Student: The target is a fungal molybdopterin synthase sulfur carrier subunit, and the binder is an antibody Fv with a heavy chain (HC) and a light chain (LC).

Target sequence: MAGVRPPPGHFVLLYFASAHTCTGRESEFFSAPMTIAELCKRLQLQYPGIGKILQSSTLTINLDYVPDNAASTAIQEGDEIAIIPPVSSG

Starting binder: VH: EVQLVQSGAEVKKPGASVKVSCKASGYSFSHSFVHWVRQAPGQGLEWIGGIYPGKGVAVYRRKFQGRVTMTADTSTSTVYMELSSLRSEDTAVYYCARNERGGQLPVWGQGTLVTVSS VL: DVQVTQSPSSLSASVGDRVTITCRSSQSHSALFGSKRMSWYLHKPGKAPQLLIYEATKRESGVPDRFSGSGSGTDFTLTISSLQPEDFATYYCMQLSLTDSTFGQGTKVEIK

Structure prediction before any mutation:
């Protein structure tokens, strides 16, 4: 988990657990702005199978939980977004 | 009232491990990120990492990766931080703190002194 | 990669003095939301840190109005307008993120 700052005009998305496995990535930069809904739509086009993961995942913006009914929430330049799927207890 | 109550002081030898607990009350445990922060004698505050308790997902500062493990037990509303391969420079007071919106930390545990003696 | 540099590292002051502590983030463009993630803490030996200011300028509930925060971009200031006996402590700024949370080095405010 690196503390990499996104380039100007971008935000960073962090992939945890099954989201990391699905994408093969720890993180990815995206152009800001966009909404949570637009991000999720983009991811589903880019990564087969991530839709199921997103449906069961918690999303955060800068450590703040994004409620299910807040899909229109704007993501700004410099934001950190996290996809936190449920994990099996080990 | 929101509270975080930590386990008591520990004395350890180099090479051992320590596991500090932080019991939460007065809020929705599963949905609040819990940070761990330490302060070595004569030093400033140092962020270690944190955990989303309900999802069991932890994030660690790179310096501590490989030596720290954070876990949560939702049935007892308790988070744990375990630090392995202890060294004398790990002597510090360890704090847990609850995240509130925007990454601010209004509620802290009382601190747990961990002493690593030579 | 974000570094947070706090100054001064210590200062001596008398009750009633105006005290100013500064905090600087290392990258201006990476601080577009720095005000929203910049906070100030007071820490006394044997006690947990206490949140004073969040989002750079907002006073936490119960914090006296002699404490104020200001700044934007990369430069932030905590001001104590009239220092009281209970204010002798170490003060920390913090920039918080999931991957890059950082405290300043601290400023010890001592009685003159």
């Amino acid at each position: 988990m690196a503390g990499v700052r996104p380039p100007p005009g971008h935000f960073v998305l962090l992939y945890f657990a099954s989201a990391h496995t699905c994408t093969g990535r720890e993180s990815e930069f995206f152009s800001a702005p966009m909404t949570i809904a637009e991000l999720c739509k983009r991811l589903q086009l880019q990564y087969p199978g991530i839709g199921k993961i997103l449906q069961s995942s918690t999303l955060t913006i800068n450590l703040d939980y994004v409620p299910d009914n807040a899909a229109s929430t704007a993501i700004q330049e410099g934001d950190e977004i996290a996809i936190i799927p449920p994990v099996s207890s080990g | 009232e929101v509270q975080l109550v930590q386990s008591g002081a520990e004395v350890k030898k180099p090479g051992a491990s320590v596991k500090v607990s932080c019991k939460a009350s007065g809020y929705s445990f599963s949905h609040s990120f819990v940070h761990w922060v330490r302060q070595a004698p004569g030093q400033g505050l140092e962020w270690i990492g944190g955990i989303y308790p309900g999802k069991g997902v932890a994030v660690y500062r790179r310096k501590f990766q490989g030596r720290v493990t954070m876990t949560a037990d939702t049935s007892t509303s308790t988070v744990y931080m375990e630090l392995s391969s202890l060294r004398s420079e790990d002597t510090a007071v360890y704090y847990c703190a609850r995240n509130e919106r925007g990454g601010q930390l209004p509620v802290w545990g009382q601190g747990t002194l961990v002493t690593v003696s030579s | 990669d974000v570094q947070v540099t706090q100054s001064p590292s210590s200062l001596s002051a008398s009750v009633g003095d105006r005290v100013t502590i500064t905090c600087r983030s290392s990258q201006s463009h990476s601080a577009l939301f720095g005000s929203k993630r910049m906070s100030w803490y007071l820490h006394k030996p044997g006690k947990a840190p206490q949140l004073l200011i969040y989002e750079a300028t907002k006073r936490e509930s119960g914090v006296p109005d002699r404490f104020s925060g200001s700044g934007s971009g990369t430069d932030f200031t905590l001001t104590i307008s009239s220092l009281q006996p209970e204010d002798f402590a170490t003060y920390y700024c913090m920039q918080l993120s999931l991957t890059d949370s950082t405290f300043g080095q601290g400023t010890k405010v001592e009685i003159k």

What is the site like?

Tutor: It has a hydrophobic patch, formed by Leu14, Phe16 and Ile84 on strands and Leu63 on a loop. Polar and charged residues, including Arg5, Asn62, Glu77 and Glu80, also belong to the site. Binder residues always carry HC or LC here, and the rest are the target's. Numbering is sequential along each chain. All structures and binding effects we discuss are predicted by computation, not measured in a laboratory.

Student: Take the starting binder as the parent sequence. HC Val57 rests against Ile84. What does HC V57I do?

Tutor: It is predicted to be tolerated, and the parent sequence stays. Isoleucine also rests on Ile84, so its extra carbon seems to add little.

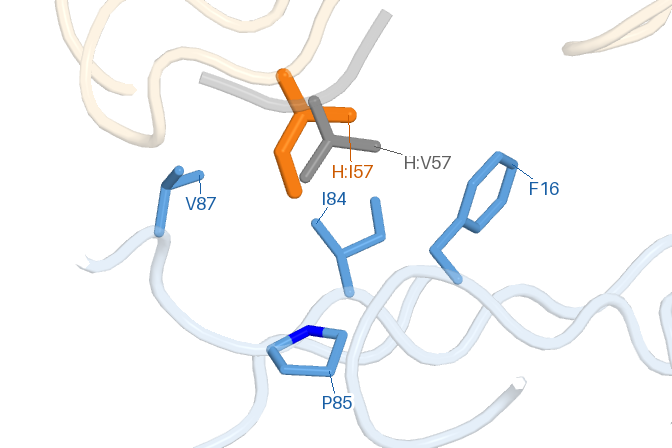
HC V57I, with the old side chain gray, the new one orange, and target Phe16, Ile84, Pro85 and Val87 blue. Here and below, any dashes link polar atoms that lie close in one sampled model; some don't hold up in repeat predictions, and the text doesn't count them.

Student: LC Leu96 touches Leu63. How about LC L96F?

Tutor: Predicted affinity holds level, so leucine stays. The ring reaches Asn62 as well as Leu63, but the binder shifts, and HC Tyr52 and HC Lys55 lose Ile84. Gains and losses may cancel.

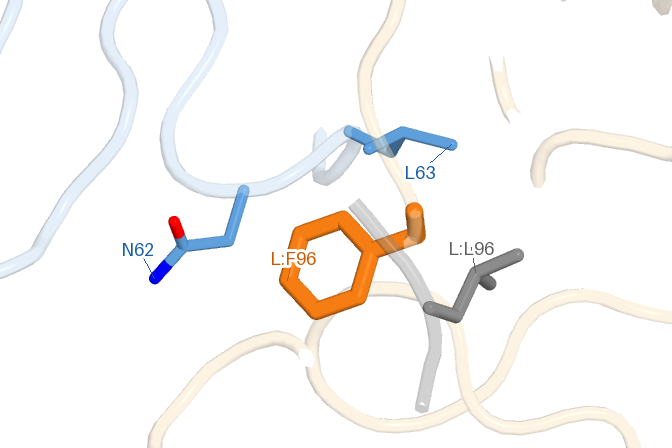
LC L96F beside target Asn62 and Leu63.

Student: HC Lys55 hydrogen-bonds to Thr58 and touches Ile84, while the HC Gly102 backbone bonds to Asp64. What about HC K55S with HC G102M?

Tutor: The pair is computed to be favorable, and this mutant becomes the parent sequence. HC Ser55 trades the lysine's contacts for a backbone-to-backbone hydrogen bond with Val87, and HC Met102 keeps the Asp64 bond. A small side chain may let the backbones approach, though neither mutation can be credited alone.

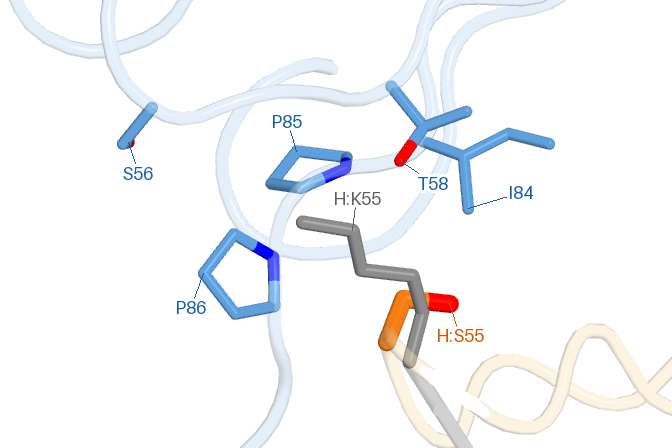
HC K55S near target Ser56, Thr58 and Ile84.

Student: HC Ser55 now has that Val87 bond, and LC Ser30 grazes Pro6. What happens with HC S55Y plus LC S30P?

Tutor: Predicted affinity falls, so both serines stay. Tyrosine contacts Thr58, Tyr65 and Ile84 but lacks the Val87 bond, and proline makes no lasting contact. Despite gains elsewhere, LC Leu98 also loses Phe16. Either mutation could be responsible.

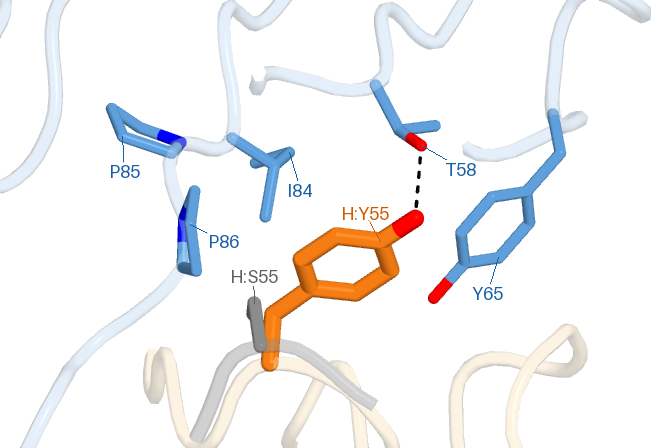
HC S55Y among target Thr58, Tyr65 and Ile84.

Student: LC Thr99 just brushes Met1, Gly3, Leu14 and Phe16. How does LC T99Y fare?

Tutor: It is expected to hurt and is dropped. The ring lies against Ala2, Leu14 and Phe16, so the contacts alone don't explain the result.

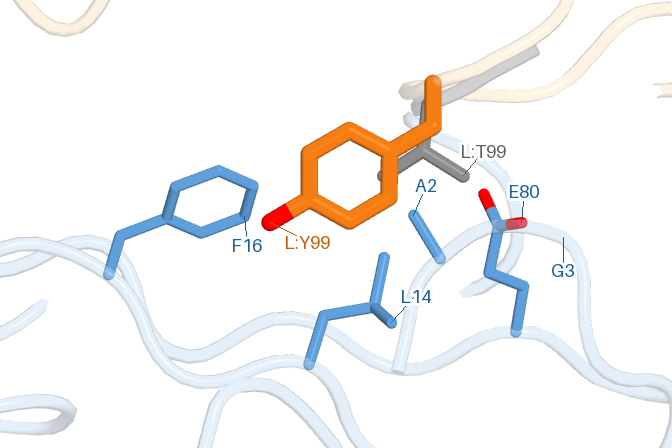
LC T99Y with target Ala2, Leu14 and Phe16.

Student: HC Phe33 sits against Leu63. What does HC F33L do there?

Tutor: This mutant is expected to be a weaker binder, so phenylalanine stays. Leucine still meets Leu63, but HC Asn99 no longer does. The broad ring probably fills this space better.

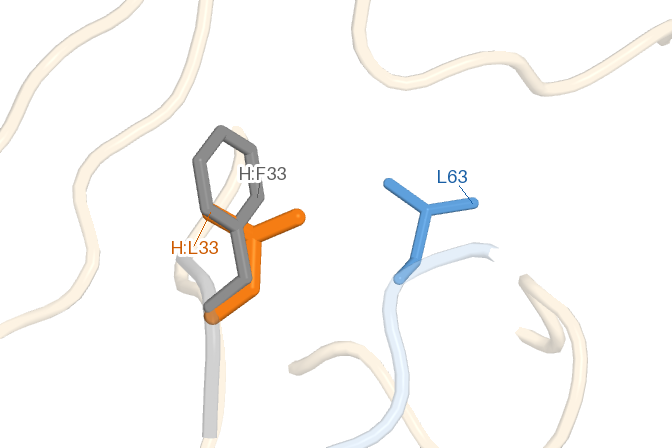
HC F33L next to target Leu63.

Student: HC Met102 bonds to Asp64 through its backbone, and LC Thr99 has only those glancing contacts. What of HC M102N with LC T99N?

Tutor: Together they are computed to be unfavorable, and neither is kept. The Asp64 bond survives, and LC Asn99 touches Ala2. Nothing in these contacts shows which mutation is costly.

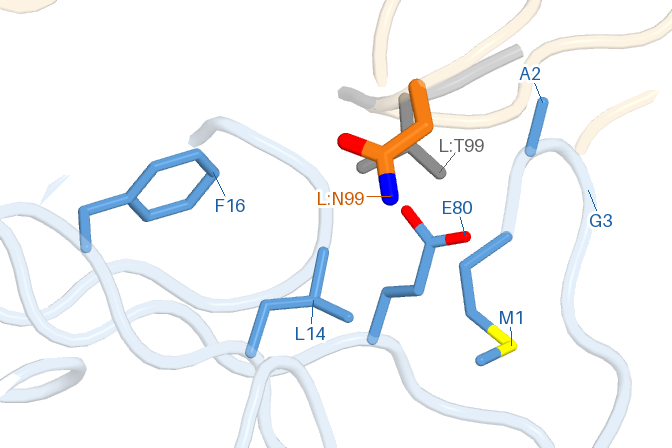
LC T99N near target Ala2, Leu14 and Phe16.

Student: HC Ser55 bonds to Val87, and LC Ser97 to Glu80. Suppose we combine HC S55I and LC S97L?

Tutor: Predicted affinity falls sharply, and the parent sequence stands. Isoleucine lies against Thr58 and Ile84, leucine lies against Glu80, and both hydrogen bonds disappear. A greasy side chain is a poor partner for a carboxylate, which may explain part of the drop.

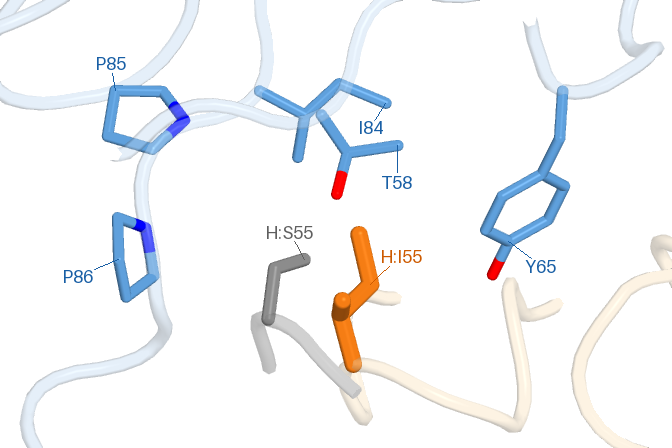
HC S55I beside target Thr58, Tyr65 and Ile84.

Student: LC Gln95 hydrogen-bonds to Arg5. LC Leu98 nestles among Leu14, Phe16 and Leu63, with its backbone bonded to Glu80. What about LC Q95L plus LC L98F?

Tutor: The pair is computed to be neutral and is not adopted. The Arg5 bond goes, while phenylalanine keeps the leucine's contacts and adds Ala82 and Ile84. Extra packing might offset the lost bond.

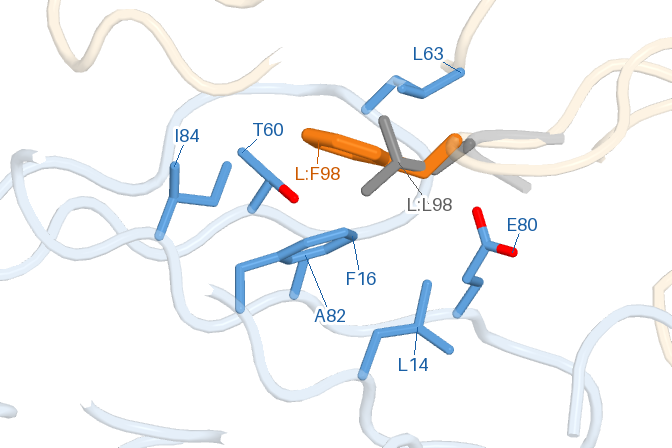
LC L98F among target Leu14, Phe16, Leu63, Ala82 and Ile84.

Student: LC Arg37 hydrogen-bonds to Asn62 and the Gly78 backbone. What does LC R37Q do?

Tutor: It is predicted to be tolerated, though arginine stays. Glutamine only skims those residues, suggesting that the bonds contribute little overall, perhaps because water can replace them.

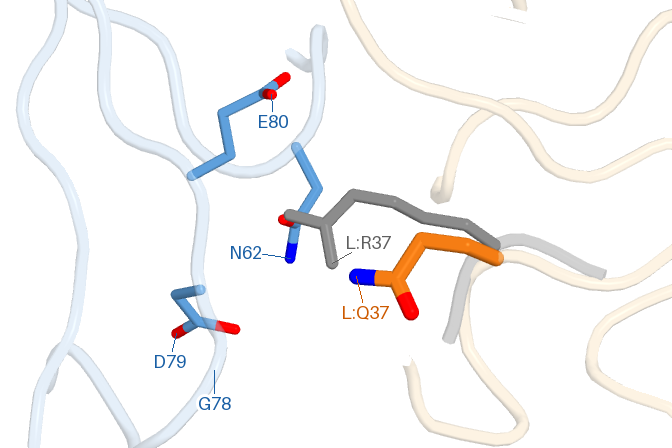
LC R37Q near target Asn62, Gly78 and Glu80.

Student: In the current parent sequence, HC Val57 contacts Phe16 and Ile84. And HC V57K?

Tutor: That is predicted to be severely damaging and is discarded. No reliable bound arrangement emerges, so the new contacts are unknown. Since valine and isoleucine both suit this spot, the likely problem is a charge on the hydrophobic patch.

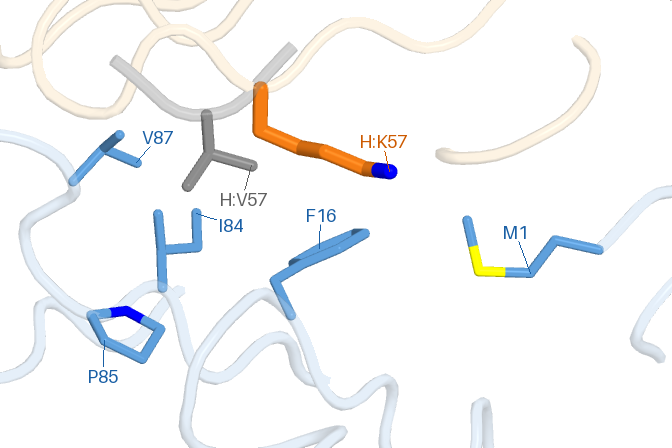
HC V57K with target Phe16, Ile84 and Val87.

Student: LC His29 leans on Arg5. How does LC H29Y compare?

Tutor: Predicted affinity is about the same, so histidine remains. Tyrosine touches both Arg5 and Pro7, and LC Arg37 gains a salt bridge to Glu80, without evident benefit.

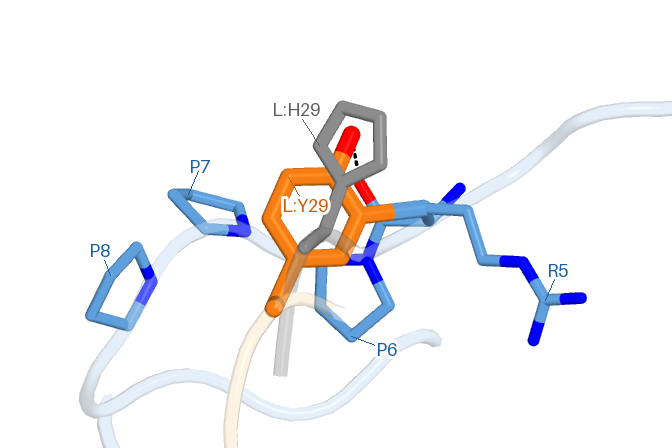
LC H29Y alongside target Arg5, Pro6 and Pro7.

Student: LC Ser28 scarcely reaches Arg5, while LC Leu98 sits among Leu14, Phe16 and Leu63. What about LC S28W with LC L98Y?

Tutor: This mutant is expected to be a much weaker binder and is set aside. It cannot be placed on the target with confidence. Burying a hydroxyl in the hydrophobic patch could be costly, but so could the tryptophan's bulk.

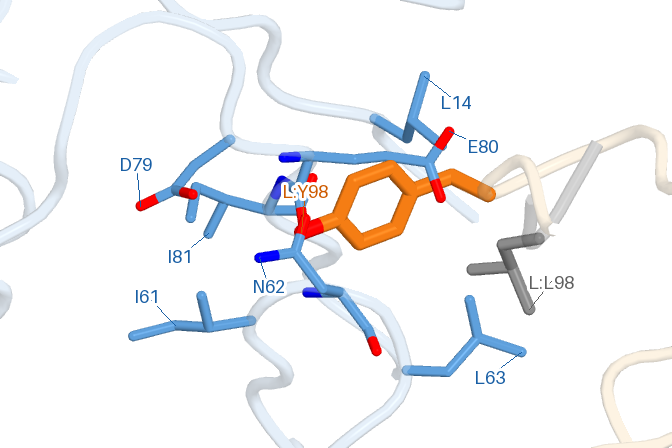
LC L98Y, overlaid on the parent's pose, with target Leu14, Leu63 and Glu80.

Student: LC Ser97 hydrogen-bonds to Glu80. What does LC S97N do by itself?

Tutor: It is computed to be unfavorable, so serine stays. Asparagine only brushes Gly3, Arg5 and Glu80, and neighboring LC Leu98 loses Phe16. As with leucine here, the bond is gone, which suggests that the short hydroxyl has the reach Glu80 needs.

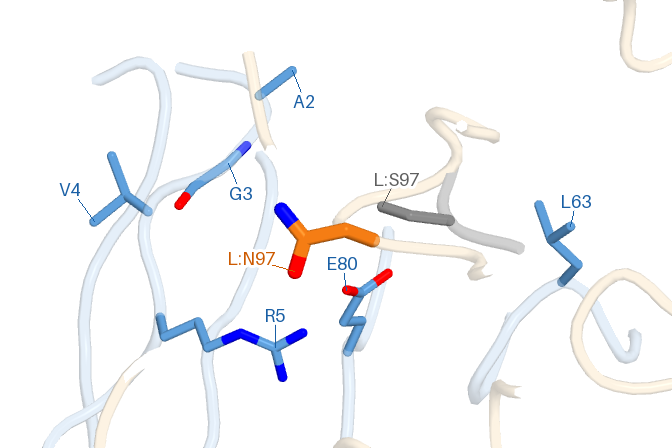
LC S97N near target Gly3, Arg5 and Glu80.

Student: Back at HC Phe33, against Leu63, what happens with HC F33D?

Tutor: Predicted affinity falls, and the mutation is dropped. The binder sits differently, with aspartate forming a salt bridge to Arg42. That apparently fails to repay the lost hydrophobic contact.

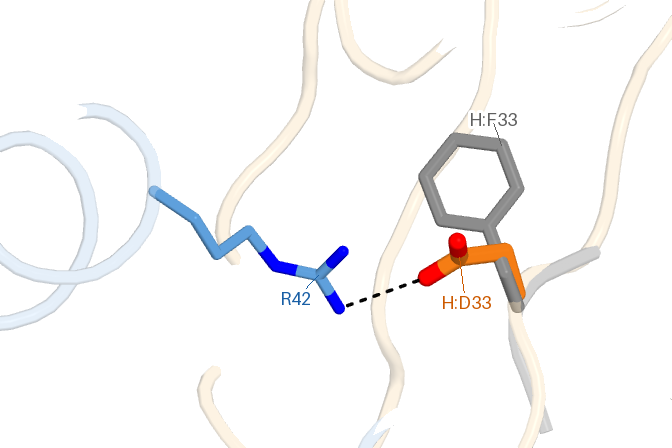
HC F33D and target Arg42, with the parent binder overlaid on the new pose.

Student: HC Tyr52 lies against Thr60 and Ile84. What about HC Y52F?

Tutor: It is predicted to be advantageous and joins the parent sequence. Phenylalanine keeps both contacts and adds Tyr65. Without the hydroxyl, the ring may be easier to bury.

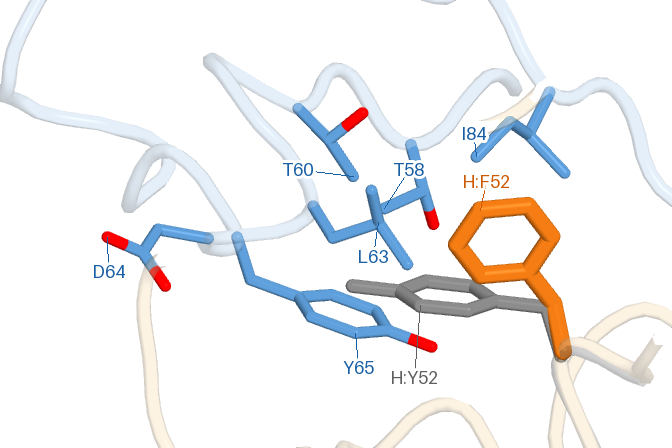
HC Y52F among target Thr60, Tyr65 and Ile84.

Student: LC Leu32 rests against Glu77. How does LC L32S fare?

Tutor: Predicted affinity rises, making this mutant the parent sequence. Serine hydrogen-bonds to the Glu77 backbone, as LC Lys36 now does, and LC Ser30 gains a backbone-to-backbone bond with Pro6. A small polar residue probably lets this loop settle closer.

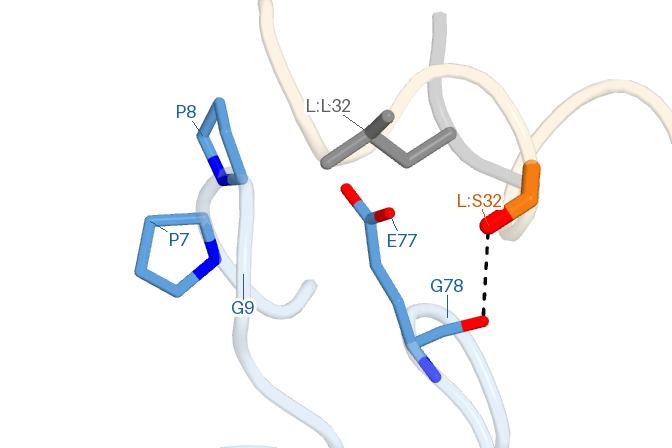
LC L32S near target Pro7, Glu77 and Gly78.

Student: HC Phe52 now touches Leu63, Tyr65 and Ile84. What does HC F52Y do in this setting?

Tutor: It is expected to hurt, so phenylalanine stays. Tyrosine retains those contacts and hydrogen-bonds to Thr60, but that bond may not repay the cost of stripping water from the hydroxyl. Both directions of the swap agree.

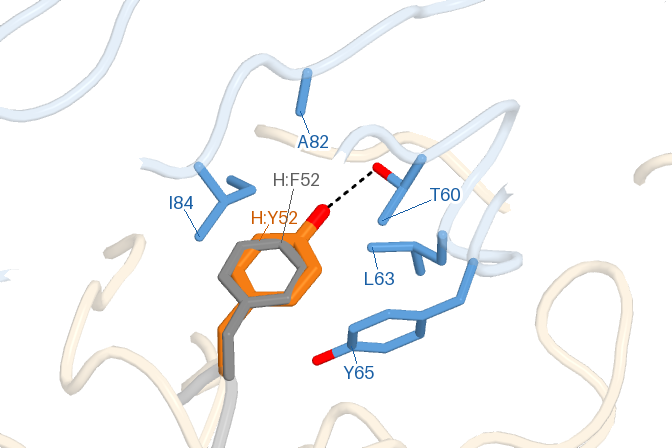
HC F52Y beside target Thr60, Leu63, Tyr65 and Ile84.

Student: Which design comes out best overall?

Tutor: The one carrying HC Y52F, HC K55S, HC G102M and LC L32S. It is expected to be a much stronger binder than the start, and its interface is modelled with confidence.

Its sequence: VH: EVQLVQSGAEVKKPGASVKVSCKASGYSFSHSFVHWVRQAPGQGLEWIGGIFPGSGVAVYRRKFQGRVTMTADTSTSTVYMELSSLRSEDTAVYYCARNERMGQLPVWGQGTLVTVSS VL: DVQVTQSPSSLSASVGDRVTITCRSSQSHSASFGSKRMSWYLHKPGKAPQLLIYEATKRESGVPDRFSGSGSGTDFTLTISSLQPEDFATYYCMQLSLTDSTFGQGTKVEIK

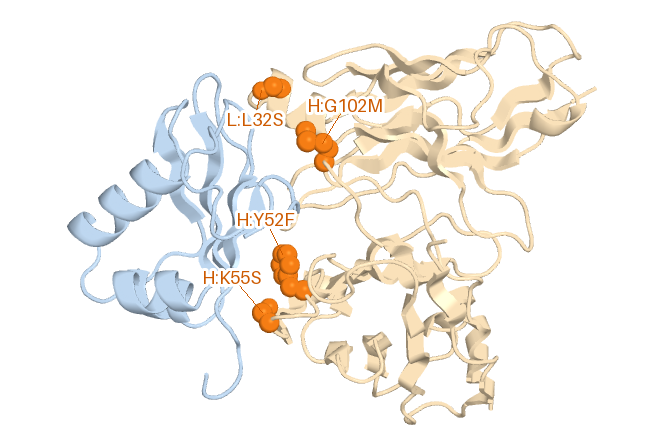
The final complex, with the target pale blue, the binder pale orange, and side chains that differ from the start as orange spheres.

Student: So what does this target want from a binder?

Tutor: The predictions favor nonpolar side chains over its hydrophobic patch. HC Phe33 covers Leu63, HC Phe52 spans Leu63, Tyr65 and Ile84, and valine or isoleucine at HC 57 meets Ile84. LC Leu98 sits on Leu14, Phe16 and Leu63, where phenylalanine is also tolerated as part of a pair.

Around that patch, they favor small polar residues: LC Ser97 bonded to Glu80, and LC Ser32 bonded to the Glu77 backbone. HC Ser55 beside Val87 fits the pattern, although its predicted benefit is only seen together with HC Met102.

They argue against charge at HC 33 or HC 57, leucine at HC 33, a hydroxyl on the HC 52 ring, larger residues at LC 97, and tyrosine at LC 99. Added contacts alone are a poor guide, since several bulkier mutants touch more of the target with no gain in predicted affinity.